An aspartate sits in a loop of the target, just after a valine and a histidine, where both its carboxylate and its backbone are within a binder's reach. The target is a HEPN domain protein from Candidatus Parvarchaeota, possibly a single domain of the full protein, and the binder was an 85-residue minibinder. All structures and outcomes here were predicted by computation, and none was measured.

Target: MERNEAADALEDARRWFDVSILAGEHGDYNIGLYSLEMSVEIALKGVLTKFGIAYPKVHDIIPLIVKLFDEKNGKLPNEFVENENLIIDTFRELLKRRGPAGYTFNSNIKIADLKGDFNTYSKAAEKIIKLCLKAIEN

Starting binder: MDYYSSVEDKAQNIAEVFYYGMGDDGAEEYLEVVASQAKKRGISLSDIKKAAKKAIKNKENPEYSLSEEDFEENWEEFEELYNAL

The two are predicted to dock like this:
């Protein structure tokens, strides 16, 4: 193997996660949530890559994540499988918030009002990225 | 758990690929997966098409859009995948 695309994806996911945490420390919860979505999306694309599931350049890969759990269950770490609902539900919620987070300036939503979501989903995203790392190391 | 119980969920999946992903490696597999999931739940082609047109309209911006002709070409491909299952 000359290159490990899955590992590269997880390295990028960690970079996006680190950016999200810095944004949250500065009170930029809109940027933080946007960056959290990117981190989880890229981590999950890394897992799809590891298991040979091609994907188009779209943000919403939930159908393929469902396929992953249905077809590769026996090859996934137990901890990853046990967290199926956390993974899919968190990713779905981050996807929903991607638009409002990116366009807070023209919405009824104030940046400060996003703090609760940011704190909730940053914890979930960190766990999901770690689970994805374990899934690609198998 | 049933993450894709609604026609709107499937329509959003289709709209995403039609708008951003047609021509990419993996687009056909993605659409096959969406078709399989919709068919398994008894969601009709007619209901998906109506919802997908609405979902595409929600993604438009002034600088670029998916023409009705391009939508129908892409839809024909999805329809073939759905009917092949």
């Amino acid at each position: 193997m000359e290159r490990n695309e899955a590992a590269d994806a997880l390295e990028d996911a960690r970079r996006w996660f680190d950016v999200s945490i810095l944004a949250g420390e500065h009170g930029d919860y809109n940027i933080g949530l946007y960056s959290l979505e990117m981190s989880v999306e890229i981590a999950l694309k890394g897992v799809l890559t590891k298991f040979g599931i091609a994907y188009p350049k779209v943000h919403d890969i939930i159908p393929l994540i469902v396929k992953l759990f249905d077809e590769k269950n026996g090859k996934l770490p137990n901890e990853f499988v046990e967290n199926e609902n956390l993974i899919i539900d968190t990713f779905r919620e981050l996807l929903k918030r991607r638009g409002p987070a990116g366009y807070t300036f023209n919405s009824n939503i104030k940046i400060a009002d996003l703090k609760g979501d940011f704190n909730t989903y940053s914890k979930a995203a960190e766990k999901i990225i770690k689970l994805c790392l374990k899934a690609i190391e198998n | 758990m049933d993450y894709y119980s609604s026609v709107e969920d499937k329509a959003q999946n289709i709209a995403e690929v039609f708008y951003y992903g047609m021509g990419d490696d993996g687009a056909e597999e993605y659409l096959e997966v969406v078709a399989s999931q919709a068919k398994k739940r008894g969601i009709s082609l007619s209901d998906i098409k109506k919802a997908a047109k609405k979902a595409i309209k929600n993604k438009e911006n002034p600088e670029y859009s998916l023409s009705e002709e391009d939508f129908e070409e892409n839809w024909e491909e999805f329809e073939e995948l759905y009917n092949a299952l």

That aspartate is the target's Asp60, in the loop running from Ala54 to Ile61. The binder's first two helices lay against this loop and the target helix bearing Pro63, Leu64, Val66 and Lys67. The binder's N-terminal end reached a further target helix carrying Asn85, Ile88 and Arg92.

## Step 1: Positions 13, 17, 25 and 37

N13L, V17L, D25S and Q37D together were predicted to be harmful. The binder's Asn13 had hydrogen-bonded to the target's Asp60, and Gln37 to the backbone of Pro63. Leu13 kept only a contact with Pro63, while the shorter Asp37 fell out of steady contact. Leu17 settled against the target's Pro56 and Ser25 stayed peripheral, which apparently did not make up for the losses.

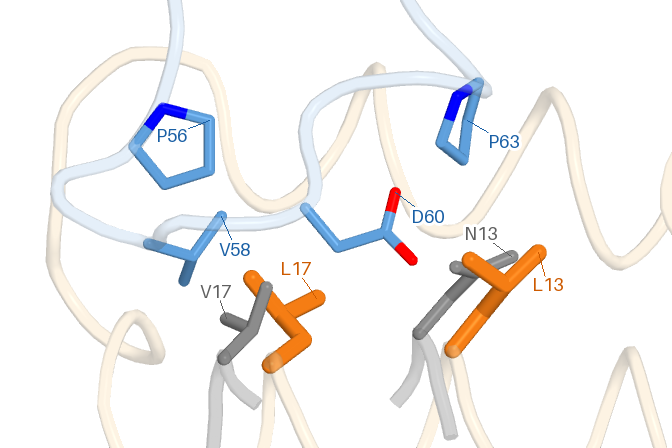
N13L and V17L near the target's Pro56, Val58, Asp60 and Pro63, with old side chains gray, new ones orange and target residues blue. Here and below, any dashes link polar atoms that lie close in one sampled model; the description keeps to bonds found in a majority of the models.

## Step 2: Positions 3, 4 and 27

With Y3V, Y4E and A27L, predicted affinity decreased. Val3 still touched the target's Ile88 but had no hydroxyl for the bond Tyr3 had made to Asn85. Glu4 gave up Tyr4's contact with the target's Val66, and Leu27, like the alanine, only grazed Pro56. Stripping both rings from the N-terminal loop was the likely cost.

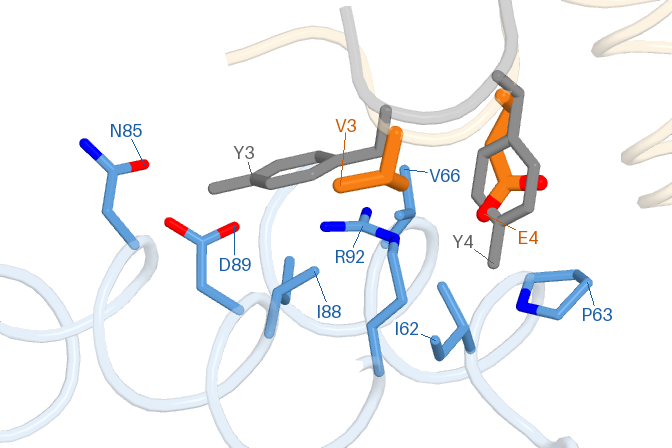
Y3V and Y4E beside the target's Pro63, Val66, Asn85, Ile88 and Arg92.

## Step 3: Positions 5, 12, 26 and 74

The variant with S5F, Q12K, G26D and N74L scored above the starting design. Phe5 reached the target's Val66, which serine had not, and Asp26 rested against Ala54, Tyr55 and Pro56, which glycine had only skimmed. Positions 12 and 74 stayed off the interface. The binder's Tyr3 moved its hydrogen bond from the target's Asn85 to Arg92, while Asp24 lost some contact with Lys57. Added contact surface may explain the gain, though no replacement was tested alone. All four were carried forward.

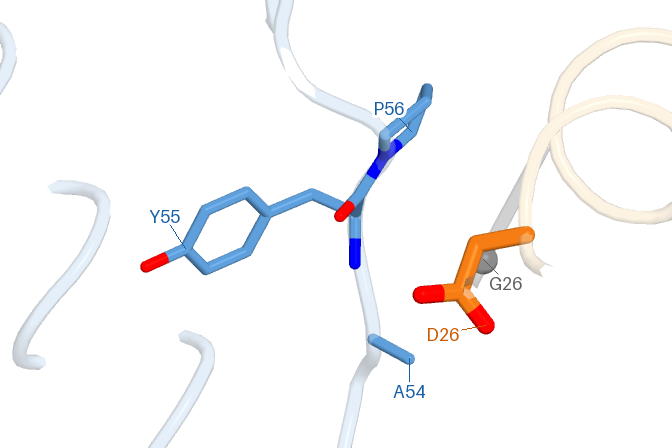
G26D against the target's Ala54, Tyr55 and Pro56.

## Step 4: Positions 4, 16 and 37

Y4E, E16Y and Q37G were computed to be strongly unfavorable, and the complex could not be placed reliably. In the best design so far, Tyr4 had been marginal, but Glu16 had bonded to the backbone of the target's His59 and Asp60, and Gln37 to that of Pro63. Both bonding residues changed at once, and glycine may also have loosened the second helix.

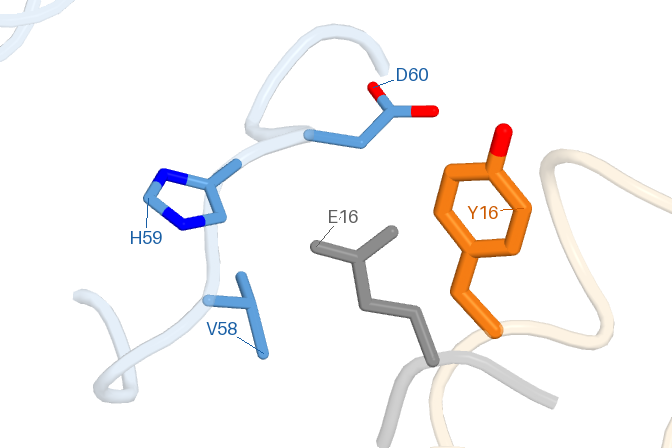
E16Y laid onto the earlier pose, by the target's Val58, His59 and Asp60.

## Step 5: Positions 3, 13 and 20

Predicted affinity fell sharply with Y3H, N13S and Y20L, leaving the binding mode uncertain. The binder's Tyr3 had hydrogen-bonded to the target's Asp89 and Arg92, and Asn13 to Asp60, whereas Tyr20 had merely brushed Lys57. Histidine and serine are polar too, but were perhaps too short for the same partners.

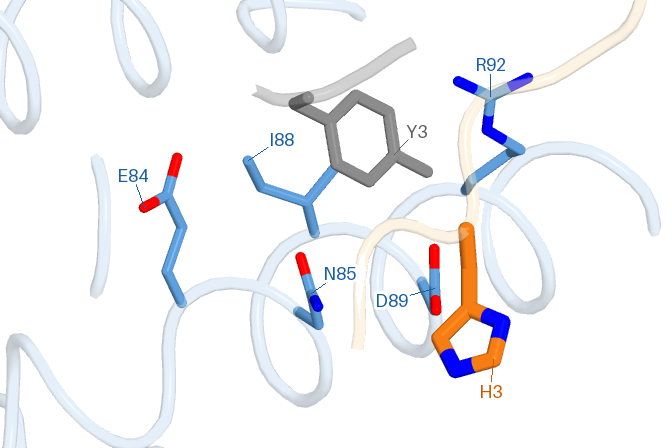
Y3H laid onto the earlier pose, near the target's Asn85, Ile88, Asp89 and Arg92.

## Step 6: Positions 5, 20, 24 and 37

Combining F5K, Y20E, D24S and Q37F was predicted to be very harmful, and no dependable pose emerged. The replacements removed the ring that had touched the target's Val66, the aspartate bonded to the backbone of Lys57, and the amide bonded to that of Pro63, a job a phenyl ring cannot do. Position 20 had contributed little contact.

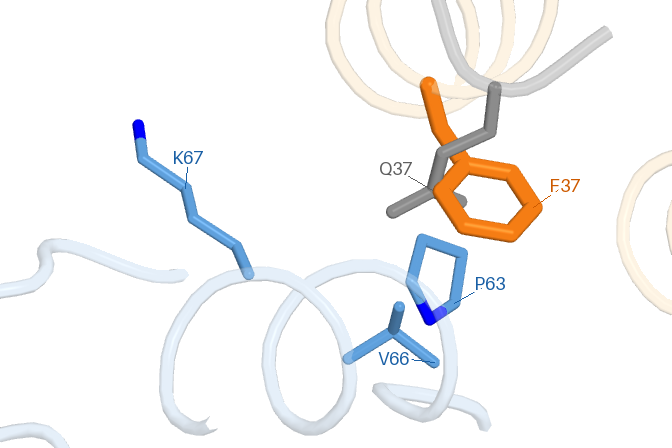
Q37F with the target's Pro63, Val66 and Lys67.

## Step 7: Position 15

A15L alone increased predicted affinity and was kept. Neither alanine nor leucine at this first-helix position made steady contact with the target, although the binder's Tyr20 now leaned on the target's Val58. Leucine may have improved the binder's own packing, but the contacts do not establish the cause.

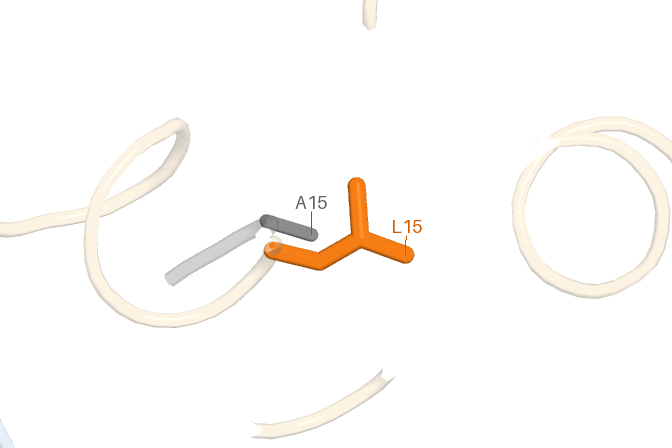
A15L, with no target residue close enough to be drawn.

## Step 8: Positions 16, 30 and 63

With E16F, Y30F and E63D, the design scored far below the best design so far, and its placement was unresolved. The binder's Glu16 and Tyr30 had both bonded to the backbone around the target's Asp60, and phenylalanine has no polar group to offer in their place. The binder's Glu63, shortened here, had bonded to the target's Tyr103.

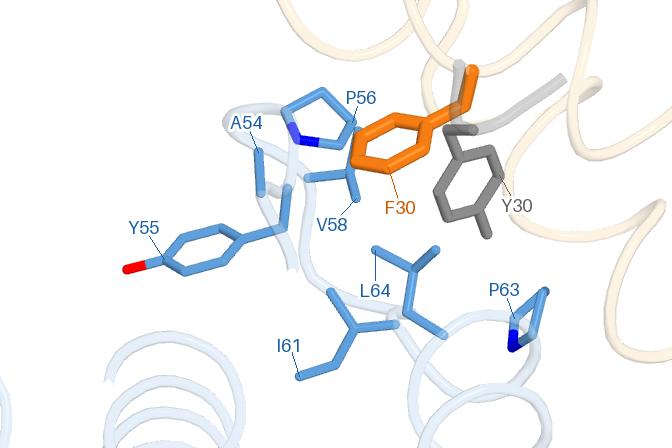
Y30F laid onto the earlier pose, among the target's Pro56, Val58, Pro63 and Leu64.

## Step 9: Positions 2, 14 and 29

D2S, I14V and E29K were predicted to be helpful as a group. Ser2 removed a negative charge that had sat near the target's Asp70, and position 14 remained off the interface. Lys29 abandoned Glu29's salt bridge with the target's Lys67, so that pairing was dispensable in this combination. The binder's Tyr3 also gained contact with the target's Val66, while Glu16 lay close to the like charge of Asp60. Relieving the repulsion at position 2 is one plausible reason for the gain. All three were retained.

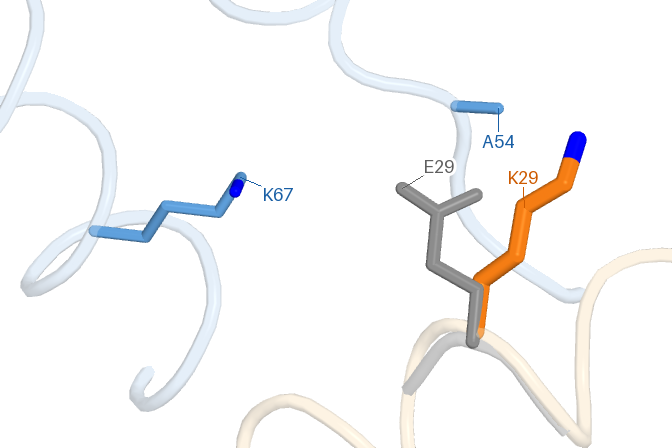
E29K near the target's Ala54 and Lys67.

## Step 10: Positions 9, 20, 24 and 62

D9E, Y20M, D24Y and P62R brought a large decrease in predicted affinity. Glu9 preserved the salt bridge with the target's Arg92, and Met20 still lay against Val58 and His59. Tyr24, however, lost the aspartate's contact with the target's Pro56 and its bond to the Lys57 backbone, the clearest local damage. Arg62 hardly reached the target, though removing a proline could have altered the binder's loop.

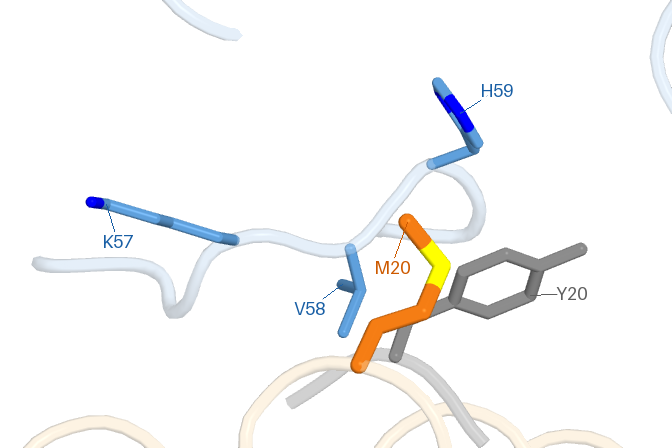
Y20M beside the target's Lys57, Val58 and His59.

## Step 11: Positions 17, 26, 30 and 37

The set V17A, D26L, Y30F and Q37E was computed to be highly unfavorable. The binder moved to another surface, with Leu26 against the target's Leu22, Ala23 and Asp28, Phe30 among Trp16, Val19, Ile31 and Tyr34, and Glu37 bonded to Trp16 but near the like-charged Asp12. Ala17 made no lasting contact. Without the hydroxyl of Tyr30 and the amide of Gln37, the second helix presumably had less to hold it at the original site.

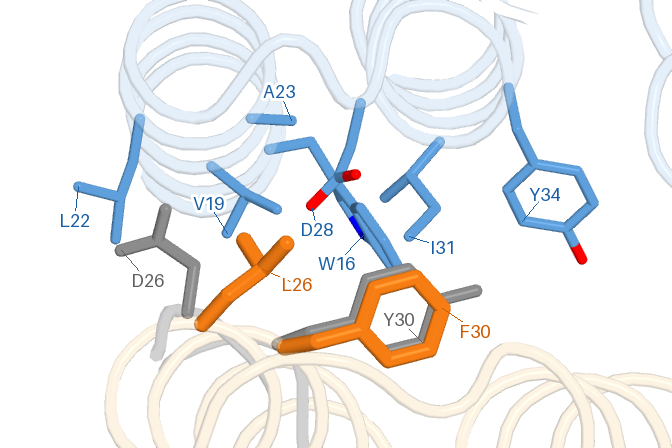
Y30F and D26L, with the old binder laid onto the new pose, by the target's Trp16, Val19, Leu22, Ile31 and Tyr34.

## Step 12: Positions 3, 16, 27 and 30

Y3H, E16Y, A27Y and Y30L scored far below the best design so far, with no trustworthy pose. Three well-connected binder residues changed together: Tyr3 by the target's Asp89 and Arg92, and Glu16 and Tyr30 by Asp60. Leucine cannot supply Tyr30's hydrogen bond, and a tyrosine at position 27 may have crowded the target's Pro56.

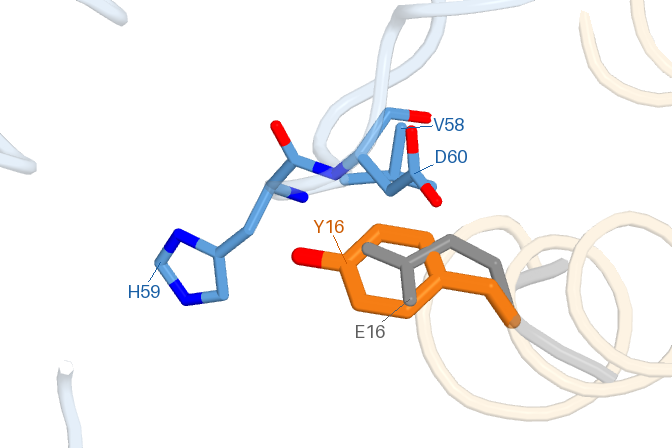
E16Y laid onto the earlier pose, facing the target's Val58, His59 and Asp60.

## Step 13: Positions 3, 10 and 30

Predicted affinity dropped steeply with Y3D, K10F and Y30E, and the docking was uncertain. Lys10 had been only at the edge of the target's Pro63, but the binder's Tyr3 had covered Val66 and Ile88, and Tyr30 had covered Pro56, Pro63 and Leu64. Carboxylates seem ill suited to these nonpolar patches, especially with the target's Asp89 and Asp60 nearby.

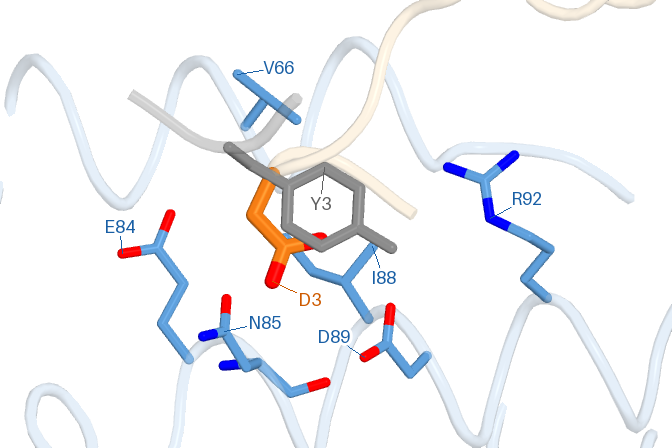
Y3D laid onto the earlier pose, near the target's Val66, Ile88, Asp89 and Arg92.

## Step 14: Positions 16, 30 and 56

E16F, Y30F and I56A were predicted to be very harmful. Phe16 still touched the target's Val58 and Asp60, and Phe30 still covered Pro56, Pro63 and Leu64, but their predecessors' hydrogen bonds to the loop backbone were gone. This suggests that nonpolar contact alone was not enough. The binder's position 56 lay away from the target, so I56A may have added a cost within the fold.

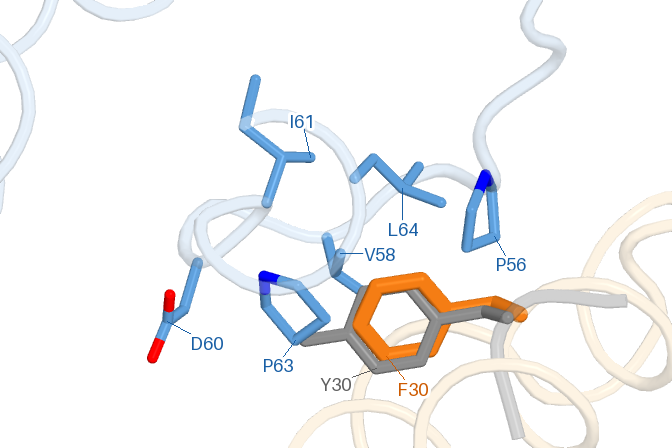
Y30F among the target's Pro56, Asp60, Pro63 and Leu64.

## Step 15: Position 30

On its own, Y30R was computed to be strongly unfavorable, and the binder could no longer be positioned with confidence. Tyrosine had set its ring among the target's Pro56, Pro63 and Leu64 while bonding to the Asp60 backbone. Arginine can donate hydrogen bonds, but its flexible, charged side chain probably fitted that nonpolar hollow poorly.

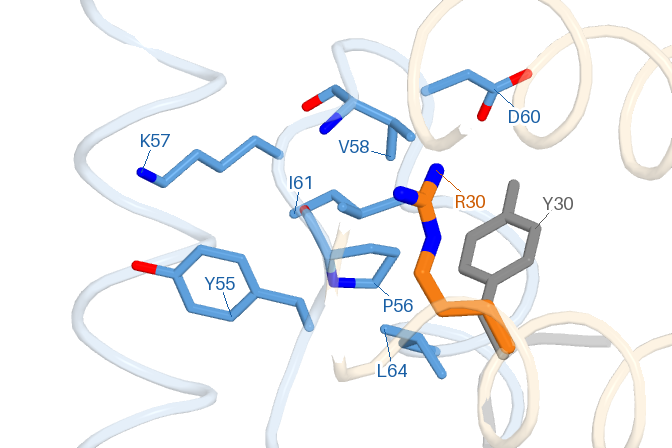
Y30R laid onto the earlier pose, by the target's Pro56, Val58, Asp60 and Leu64.

## Step 16: Positions 3, 16, 20 and 29

With Y3Q, E16Y, Y20I and K29I, predicted affinity decreased greatly. Gln3 lost nearly all of Tyr3's contacts, although the binder's Tyr4 stepped in at the target's Asn85, Ile88 and Asp89. Tyr16 kept the backbone bonds to the target's His59 and Asp60, so glutamate was not unique in making them. Both Tyr16 and Ile20 stopped packing against His59, while Ile29 gained the target's Tyr55. The losses at position 3 and around His59 may have outweighed these gains.

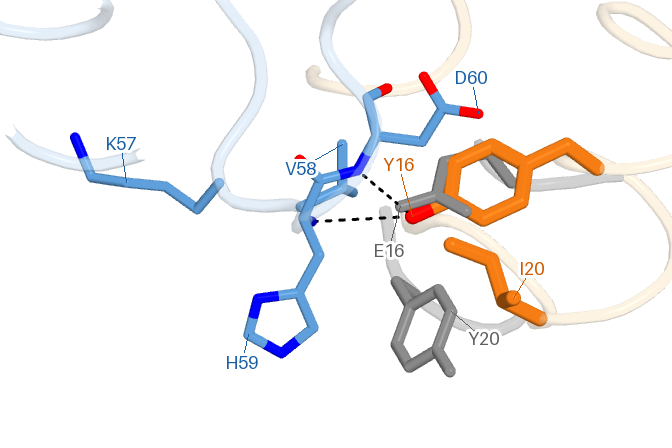
E16Y and Y20I along the target's Lys57, Val58, His59 and Asp60.

## Step 17: Positions 2, 13, 16 and 24

S2D, N13G, E16Y and D24S together scored far below the best design so far and gave no reliable arrangement. Asp2 restored the charge that had earlier sat near the target's Asp70, Gly13 removed a side chain touching Pro63, and Ser24 shortened the one bonded to the Lys57 backbone. Since Tyr16 had kept its backbone bonds in step 16, it cannot simply be blamed.

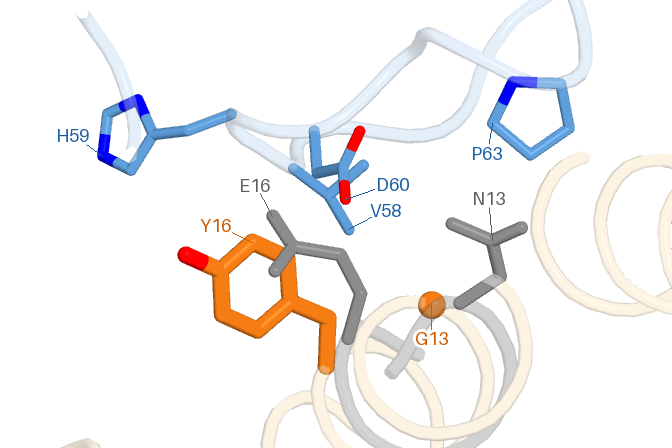
E16Y and N13G laid out near the target's Val58, His59, Asp60 and Pro63.

## The final design

The best design overall came from step 9 and carried D2S, S5F, Q12K, I14V, A15L, G26D, E29K and N74L. It scored far above the start, with a confidently predicted interface.

Final binder: MSYYFSVEDKAKNVLEVFYYGMGDDDAEKYLEVVASQAKKRGISLSDIKKAAKKAIKNKENPEYSLSEEDFEELWEEFEELYNAL

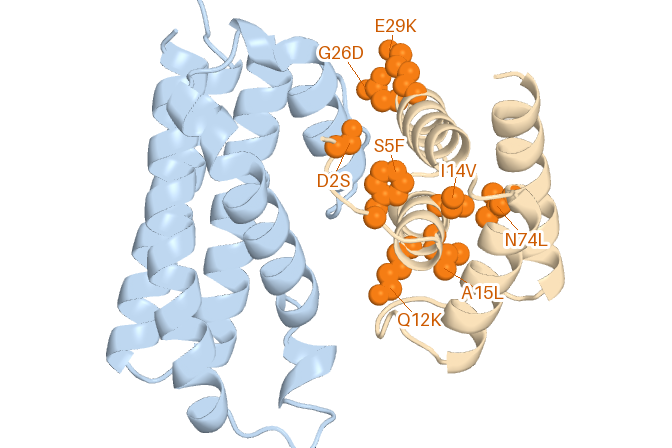
The whole final complex, with the target pale blue, the binder pale orange and side chains that differ from the start as orange spheres.

## What this target wants

The predictions favored a binder that combined nonpolar packing with hydrogen bonds to the target's backbone. The best evidence was for the binder's Tyr30, with its ring among the target's Pro56, Pro63 and Leu64 and its hydroxyl within reach of the Asp60 backbone. Every variant replacing it scored far lower, including one with no other change.

The other preferences rested on contacts and grouped replacements. On the binder, they were a polar side chain such as Glu16 for the His59 and Asp60 backbone, Asp24 for the Lys57 backbone, and Gln37 for that of Pro63. Tyr3 suited the target's mixed surface of Val66, Ile88, Asp89 and Arg92, and either acid at binder position 9 could pair with Arg92. The binder's Asn13, Tyr20, Asp26, Val33 and Val34 completed the packing, and Leu15 helped without touching the target.

The predictions argued against trading backbone-bonding groups for purely nonpolar ones, shrinking Tyr3, putting a charge at binder position 30 and, more tentatively, placing an acid near the target's Asp70.